The binder covers a patch of strands and neighbouring helix on a HicB-like antitoxin from Secundilactobacillus, part of a toxin-antitoxin system.

Target sequence: MAQRLVYPAIFDPTVMINRVQITVPDVPGVKVMGTTNEQAAQKAAEAVGKELVKSNDELPVPSTPGELKTKPGQTVSFIVLDLDEYRK

Starting binder, a nanobody (VHH): QVQLQESGGGLVQAGGSLRLSCAASGHTSSINFVGWFRQAPGKEREFVGAIIIANGYTSYADSVKDRFTISRDNAKNTVYLEMNNLKPEDTAVYYCAASTNIALFLPSPNSYNYWGQGTQVTVSS

Predicted structure:
């Protein structure tokens, strides 16, 4: 069975009207923008997957939601990905 | 194509316990999140709690925290809602819901793709 990874992510609808920015604090360098939560989440999962396959022996330990620092208007949610989809 | 079927509802006296089951069938390997919701007559559908299938993380509404527990049995494709110390205000139709999305806000019913038919829980005083 493929291993699914779960990382907490910060969704920010306040950066630009009709846009959602997503950052994934445990995977530095992941910052994406989408027109919906779903589109942005897809882009974030792709960015996380591509970043994580570069170093196949050290996956970041996911933070708990309470460990994430957020600003007003930001919401913590989760990104689920199957890392095997990004390996080749 | 995921189908969900709740079971375990019924009549129980206040202070009692019930365990609901949510059995999933179809393309169950695509399920990432399972939530429990409830709806009392004349009220909006209310979030009860949810579980992330991959890591077992659970989240609960404040009104049921410490009384309800969500667990999973991945081998049986079943999620449970264990309800303890039941109160008359817990009376409702309980729904399980599943999401195949790669992200969602756990309390939002619009984030769930599949819904069961519901099971009635009635708590008498």
């Amino acid at each position: 069975m493929a291993q699914r990874l779960v990382y907490p992510a910060i969704f920010d609808p306040t950066v630009m009207i009709n846009r959602v920015q997503i950052t994934v604090p445990d995977v530095p360098g992941v910052k994406v923008m989408g027109t919906t939560n779903e589109q942005a989440a897809q882009k974030a999962a792709e960015a996380v997957g591509k970043e994580l396959v570069k170093s196949n022996d050290e996956l970041p330990v996911p933070s708990t939601p309470g460990e994430l620092k957020t600003k007003p208007g930001q919401t913590v949610s989760f990104i689920v990905l199957d890392l095997d989809e990004y390996r080749k | 194509q995921v189908q969900l079927q709740e079971s375990g509802g019924g009549l129980v006296q206040a202070g009692g316990s019930l365990r609901l089951s949510c059995a999933a069938s179809g393309h169950t390997s695509s399920i990432n999140f399972v939530g429990w919701f409830r709806q009392a007559p004349g009220k909006e559908r209310e979030f009860v709690g949810a579980i992330i299938i991959a890591n077992g993380y659970t989240s609960y509404a404040d009104s049921v925290k410490d009384r309800f527990t969500i667990s999973r049995d991945n081998a049986k494709n079943t999620v449970y809602l264990e309800m303890n110390n039941l109160k008359p205000e817990d009376t409702a139709v309980y729904y399980c819901a599943a999401s195949t999305n790669i992200a969602l806000f756990l309390p939002s019913p619009n984030s769930y793709n599949y819904w069961g038919q519901g099971t009635q829980v009635t708590v008498s005083s």

Residues are numbered sequentially along each chain, without an antibody numbering scheme. The structures and binding changes here are computed predictions, and none comes from an experiment.

The binder's CDR1 loop meets the target's R4 and V80, and CDR2 lies over V6, P65 and F78. CDR3 runs along the strand from S77 to V80 and reaches F11, T75 and the helix carrying N37, A41 and Q42. Each step makes replacements in the running best, initially the starting binder, and is compared with it.

## Step 1: Positions 102 and 103

Is the I102A, A103G variant predicted to bind more tightly than the running best? Yes, it is, and it becomes the running best.

In CDR3, A102 gives up the isoleucine's packing on the target's A41 and Q42 but keeps the backbone hydrogen bond to V80. G103 only grazes I79, where alanine packed. Smaller residues may let the loop settle between helix and strand, though neither replacement can be credited alone.

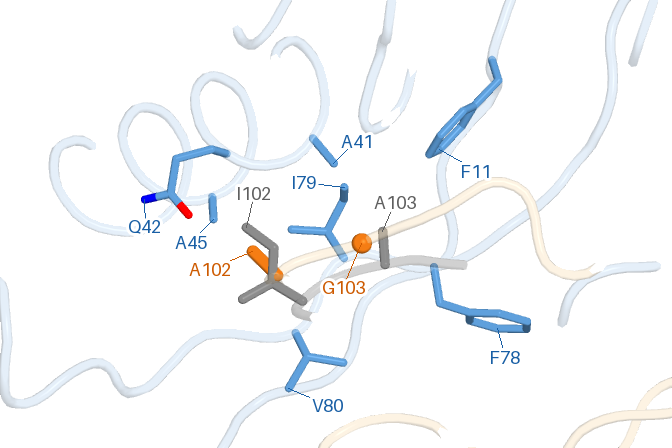
I102A and A103G near the target's A41, Q42, I79 and V80, with old side chains gray, new ones orange and target residues blue. Each close-up shows one of several predicted models, with close polar atoms joined by dashes; a bond that most other predictions lack is treated as absent in the text.

## Step 2: Positions 30 and 57

Do S30A and Y57R make a predicted gain, a loss or neither? A loss.

CDR1 position 30 only brushes the target's R4 either way. In CDR2, arginine packs on P65 and F78 as tyrosine did. A flexible, charged chain may suit those rings less well, but the replacements are not separated.

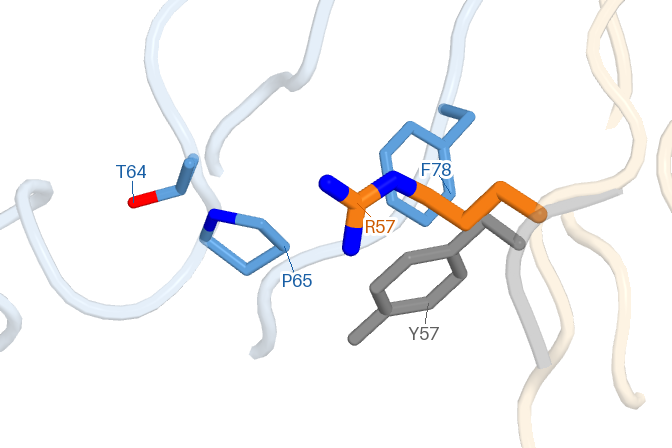
Y57R beside the target's T64, P65 and F78.

## Step 3: Position 111

Is S111G expected to strengthen, weaken or preserve binding? Preserve it, by this estimate, so the running best stays.

Serine and glycine at this CDR3 position both make only glancing contact with the target's E38, so the hydroxyl seems to contribute little here.

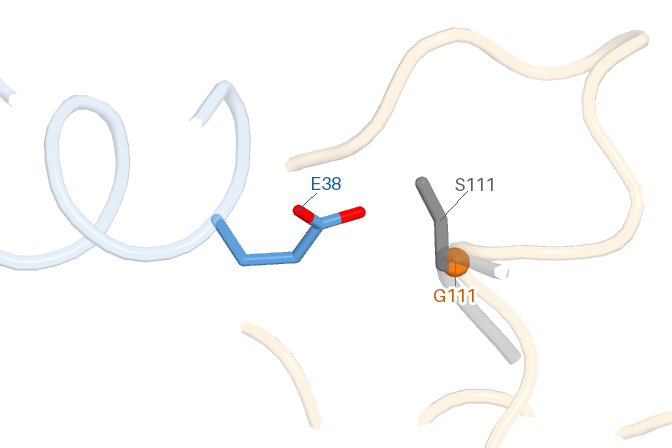
S111G near the target's E38.

## Step 4: Position 54

With A54V, would the modelled complex be more or less stable? Less stable.

In CDR2, alanine skims the target's R4 and V6, whereas valine packs on R4. Meanwhile the backbone bond to V80 passes from the binder's A102 to G103, L104 loses its bond to S77, and S108 gains one to E38. The extra bulk may disturb how CDR3 lines up with the strand.

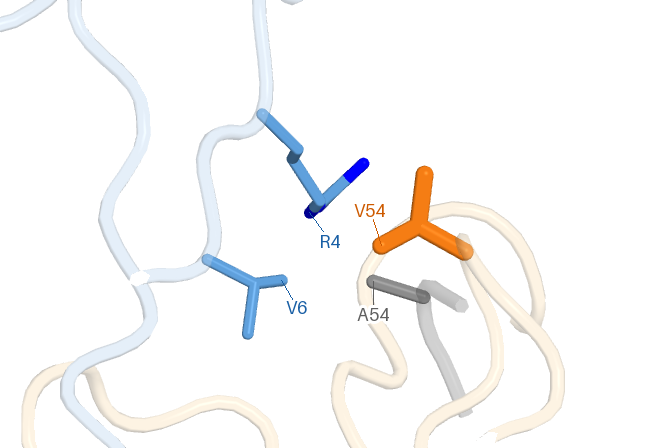
A54V beside the target's R4 and V6.

## Step 5: Positions 103 and 111

Do G103E and S111E tighten predicted binding? No, it is far weaker, and no reliable pose emerges.

Both original CDR3 residues lie close to the target's E38, and G103 also borders A41, F78 and I79. Charge repulsion or crowding could be responsible, but there are no new contacts to check.

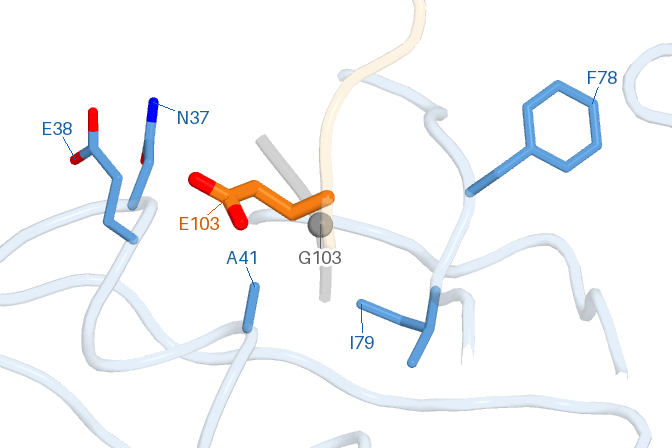
G103E with the target's N37, E38, A41, F78 and I79.

## Step 6: Position 52

Does I52Q count as a gain, a loss or neutral in predicted binding? A large loss.

This CDR2 isoleucine packs on the target's V6 and F78, and with glutamine the binder cannot be placed with confidence. A polar amide is probably a poor substitute for branched hydrocarbon on this hydrophobic patch.

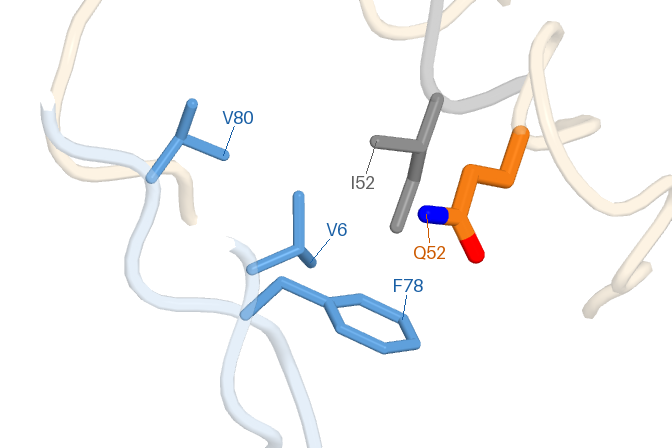
I52Q against the target's V6, F78 and V80.

## Step 7: Position 55

What is the best estimate for N55D: stronger, weaker or unchanged binding? Much weaker, with no dependable model of the complex.

The CDR2 asparagine rests on the target's V6. Aspartate is nearly the same size, which points to charge: a carboxylate is costly to shield from water against a nonpolar side chain.

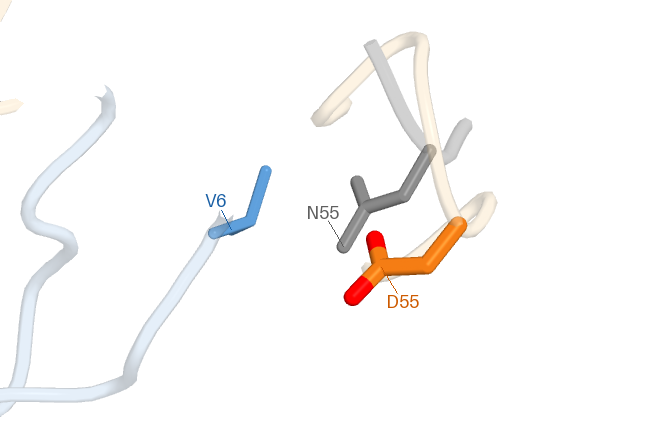
N55D next to the target's V6.

## Step 8: Positions 33 and 106

Would F33T and L106V raise or lower the complex's computed stability? Lower it.

In CDR1, F33 packs on the target's V80, while threonine makes no lasting contact. In CDR3, L106 grazes S77 and F78, and valine forms a backbone hydrogen bond to S77. The binder also gains contacts from L104 to F78, F105 to F11 and S108 to E38. Losing the ring on V80 may outweigh these, though neither replacement is tried alone.

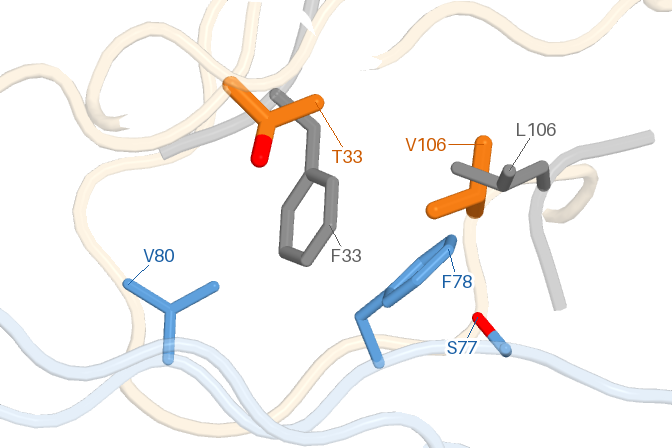
L106V and F33T with the target's S77, F78 and V80.

## Step 9: Position 105

Does the F105L variant bind more tightly in the model? Yes, far more tightly, and it becomes the running best.

Going into this step, the CDR3 phenylalanine packs only on the target's T75. Leucine reaches F11 and N37 as well. Its smaller, branched side chain appears to fit between them better than a rigid ring while staying hydrophobic.

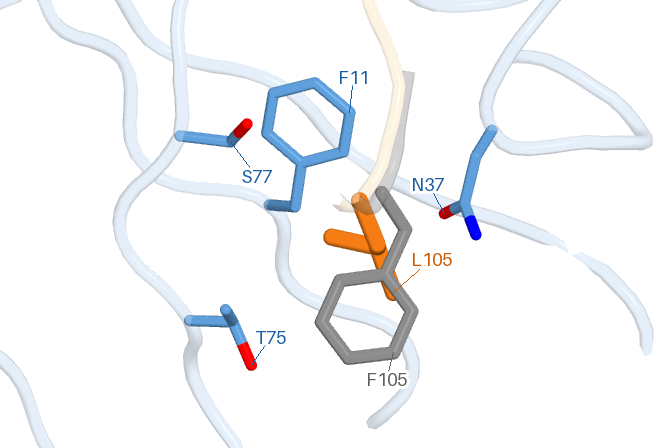
F105L among the target's F11, N37, T75 and S77.

## Step 10: Positions 102 and 103

Are A102V and G103R a predicted gain, a loss or neutral? A large loss.

The pose shifts. Position 102 loses its packing on the target's A41 and its backbone bond to V80, merely brushing E38. R103 takes over that bond, packs on Q42 and A45, and forms a salt bridge with E85, all beyond glycine's light contacts. The binder's L104 lets go of S77. The added bulk seems to push CDR3 out of register, at a cost the new contacts do not repay.

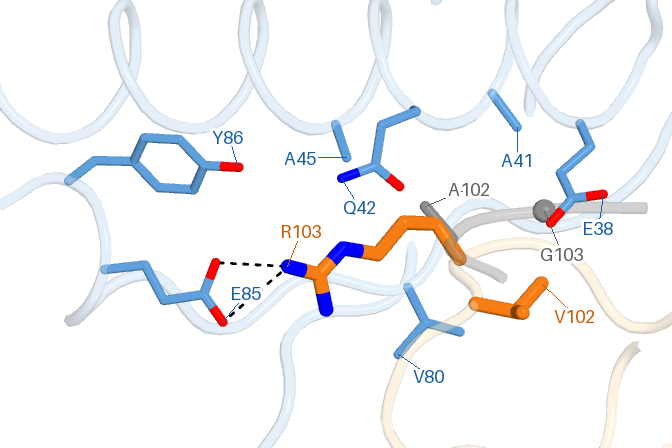
G103R and A102V with the target's E38, A41, Q42, A45, V80 and E85.

## Step 11: Position 101

Should N101K be expected to strengthen, weaken or preserve binding? Weaken it greatly, by this estimate.

Like asparagine, the CDR3 lysine packs on the target's E38, with no salt bridge despite the opposite charges. The binder's A102 loses its packing on A41, but the contacts do not explain so large a drop.

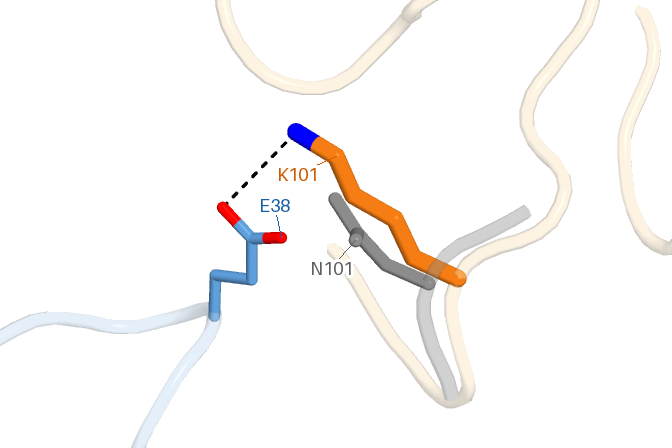
N101K beside the target's E38.

## Step 12: Positions 32 and 57

With N32Y and Y57K, is the modelled complex more or less stable? Far less stable, and its pose is uncertain.

N32 in CDR1 hydrogen-bonds to the target's R4 and packs on V80, while Y57 covers P65 and F78. A bulky ring at 32, a charged chain at 57, or both may spoil these fits.

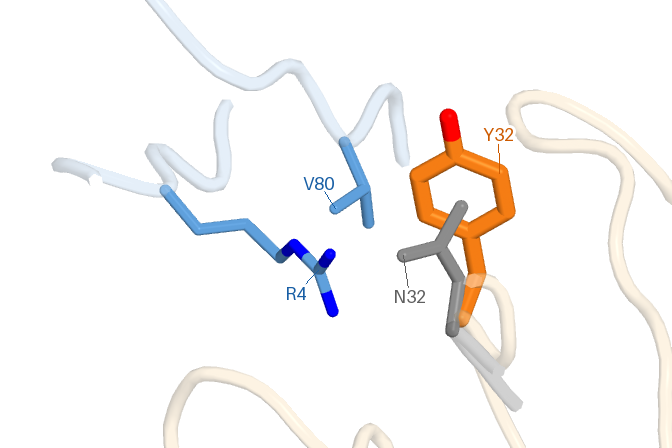
N32Y, laid onto the earlier design's pose, near the target's R4 and V80.

## Step 13: Positions 108 and 111

Is tighter binding predicted for S108D with S111G? Yes, and both are carried forward in the running best.

In CDR3, S108 has no steady contact, and aspartate puts a negative charge near the target's similarly charged E38. Glycine at 111 removes a hydrogen bond that serine by now makes to E38. These contacts do not explain the gain. S111G alone is neutral in step 3, which hints at a role for D108, but that comparison precedes F105L.

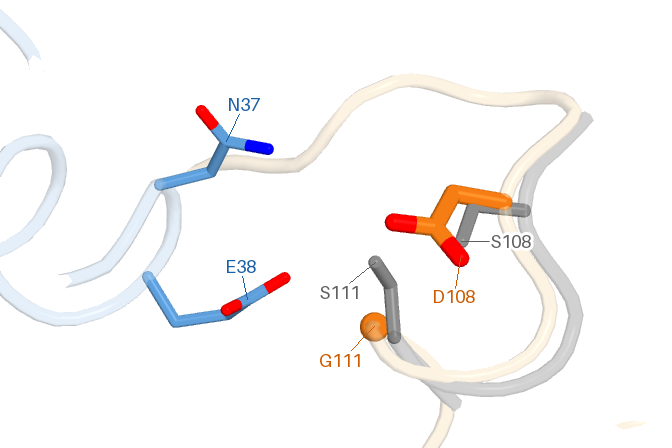
S111G and S108D near the target's N37 and E38.

## Step 14: Position 110

Is N110R a gain, a loss or neutral for computed binding? Neutral, so it is not kept.

Both CDR3 side chains only skirt the target's E38, suggesting a peripheral position. The binder's A102 again loses its packing on A41, so that contact alone seems dispensable.

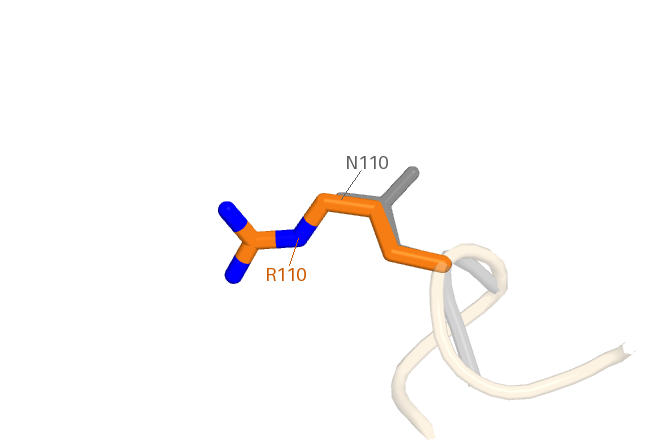
N110R, with no target residue close enough to be drawn.

## Step 15: Positions 30 and 111

By the model's estimate, do S30G and G111W strengthen, weaken or preserve binding? They weaken it sharply.

Position 30 loses its faint contact with the target's R4. Tryptophan packs on N37, where glycine only brushed E38. The large ring may crowd the helix, or the new glycine may loosen CDR1.

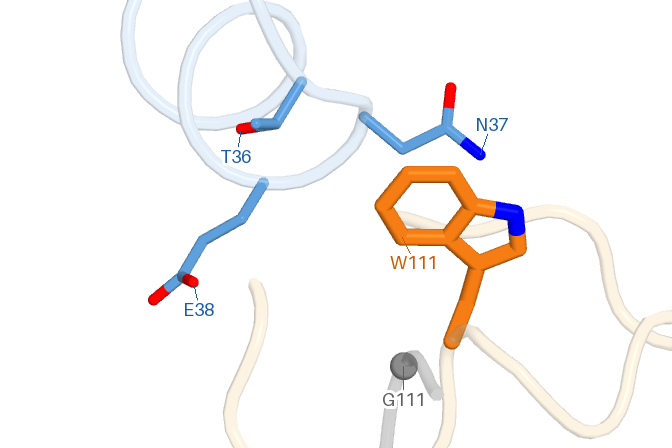
G111W beside the target's T36, N37 and E38.

## Step 16: Positions 29 and 101

Would S29Y and N101R make the predicted complex more or less stable? About equally stable, and the running best stays.

In CDR1, tyrosine keeps serine's backbone bond to the target's R4 and adds packing on it. R101 packs on E38 as asparagine does, and the binder's A102 slips off A41. The two effects may cancel, or both may be small, so step 11 does not establish a rule against positive charge at 101.

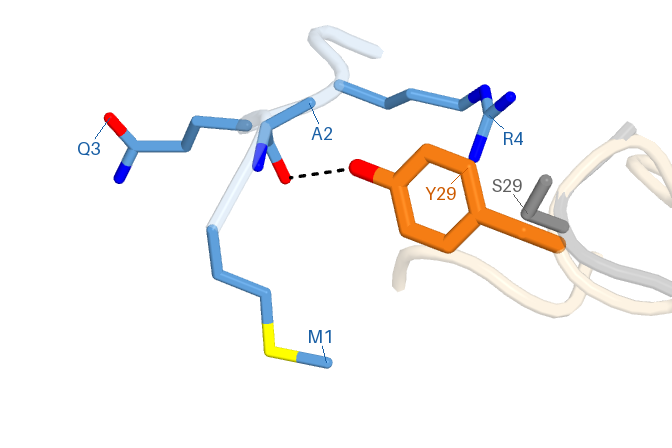
S29Y near the target's M1, A2, Q3 and R4.

## Step 17: Positions 32 and 105

Are N32F and L105Y predicted to tighten binding? No, it becomes much weaker.

Phenylalanine packs on the target's R4 and V80 but cannot make asparagine's side-chain hydrogen bond, though the binder's I31 gains a backbone bond to R4. Tyrosine keeps N37 and T75 but loses F11, echoing the ring in step 9. Either replacement could contribute.

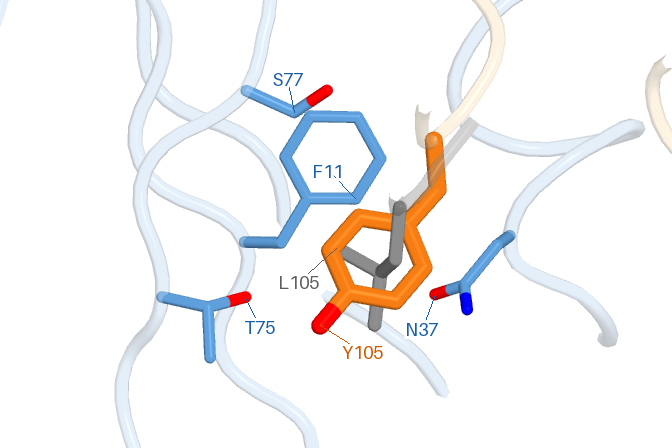
L105Y among the target's F11, N37, T75 and S77.

## Step 18: Positions 102 and 105

Do A102V and L105F amount to a predicted gain, a loss or neither? A large loss.

Valine keeps the backbone bond to the target's V80 and extends its packing from A41 to Q42 and A45. Phenylalanine gives up F11 and N37, holding only T75. Reversing step 9 probably explains much of the drop, leaving valine's own effect unknown.

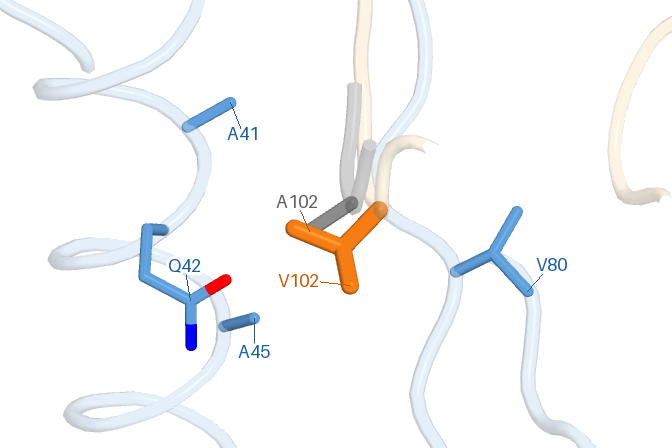
A102V against the target's A41, Q42, A45 and V80.

## What the predictions favor

The best design is the one from step 13, carrying I102A, A103G, F105L, S108D and S111G. It is predicted to bind far more tightly than the start, with a confidently modelled interface.

Its sequence: QVQLQESGGGLVQAGGSLRLSCAASGHTSSINFVGWFRQAPGKEREFVGAIIIANGYTSYADSVKDRFTISRDNAKNTVYLEMNNLKPEDTAVYYCAASTNAGLLLPDPNGYNYWGQGTQVTVSS

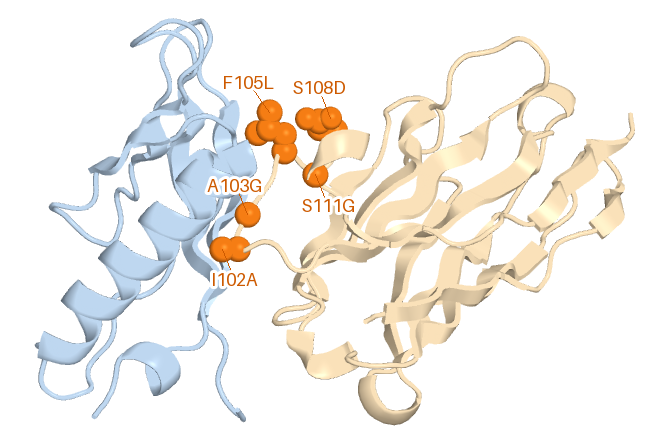
The whole final complex, target pale blue and binder pale orange, with side chains that differ from the start as orange spheres.

The predictions favor a CDR3 held along the target's strand by backbone bonds from 102 to V80 and 104 to S77. Alanine at 102 with glycine at 103 suits that arrangement, and leucine at 105 fits among F11, N37 and T75. D108 with G111 is also favored, for reasons the contacts leave open.

On the target's V6 and F78, the predictions favor hydrophobic I52, with uncharged N55 and small A54 nearby. The binder's N32 against R4, F33 on V80 and Y57 on P65 and F78 look worth keeping, although each is replaced only in combination.

They argue against polarity at 52, negative charge at 55, lysine at 101, rings at 105, and probably bulk at 54, 103 and 111. Adding positive charge near the target's E38 brings no predicted gain, and extra contacts do not pay when CDR3 slips along the strand.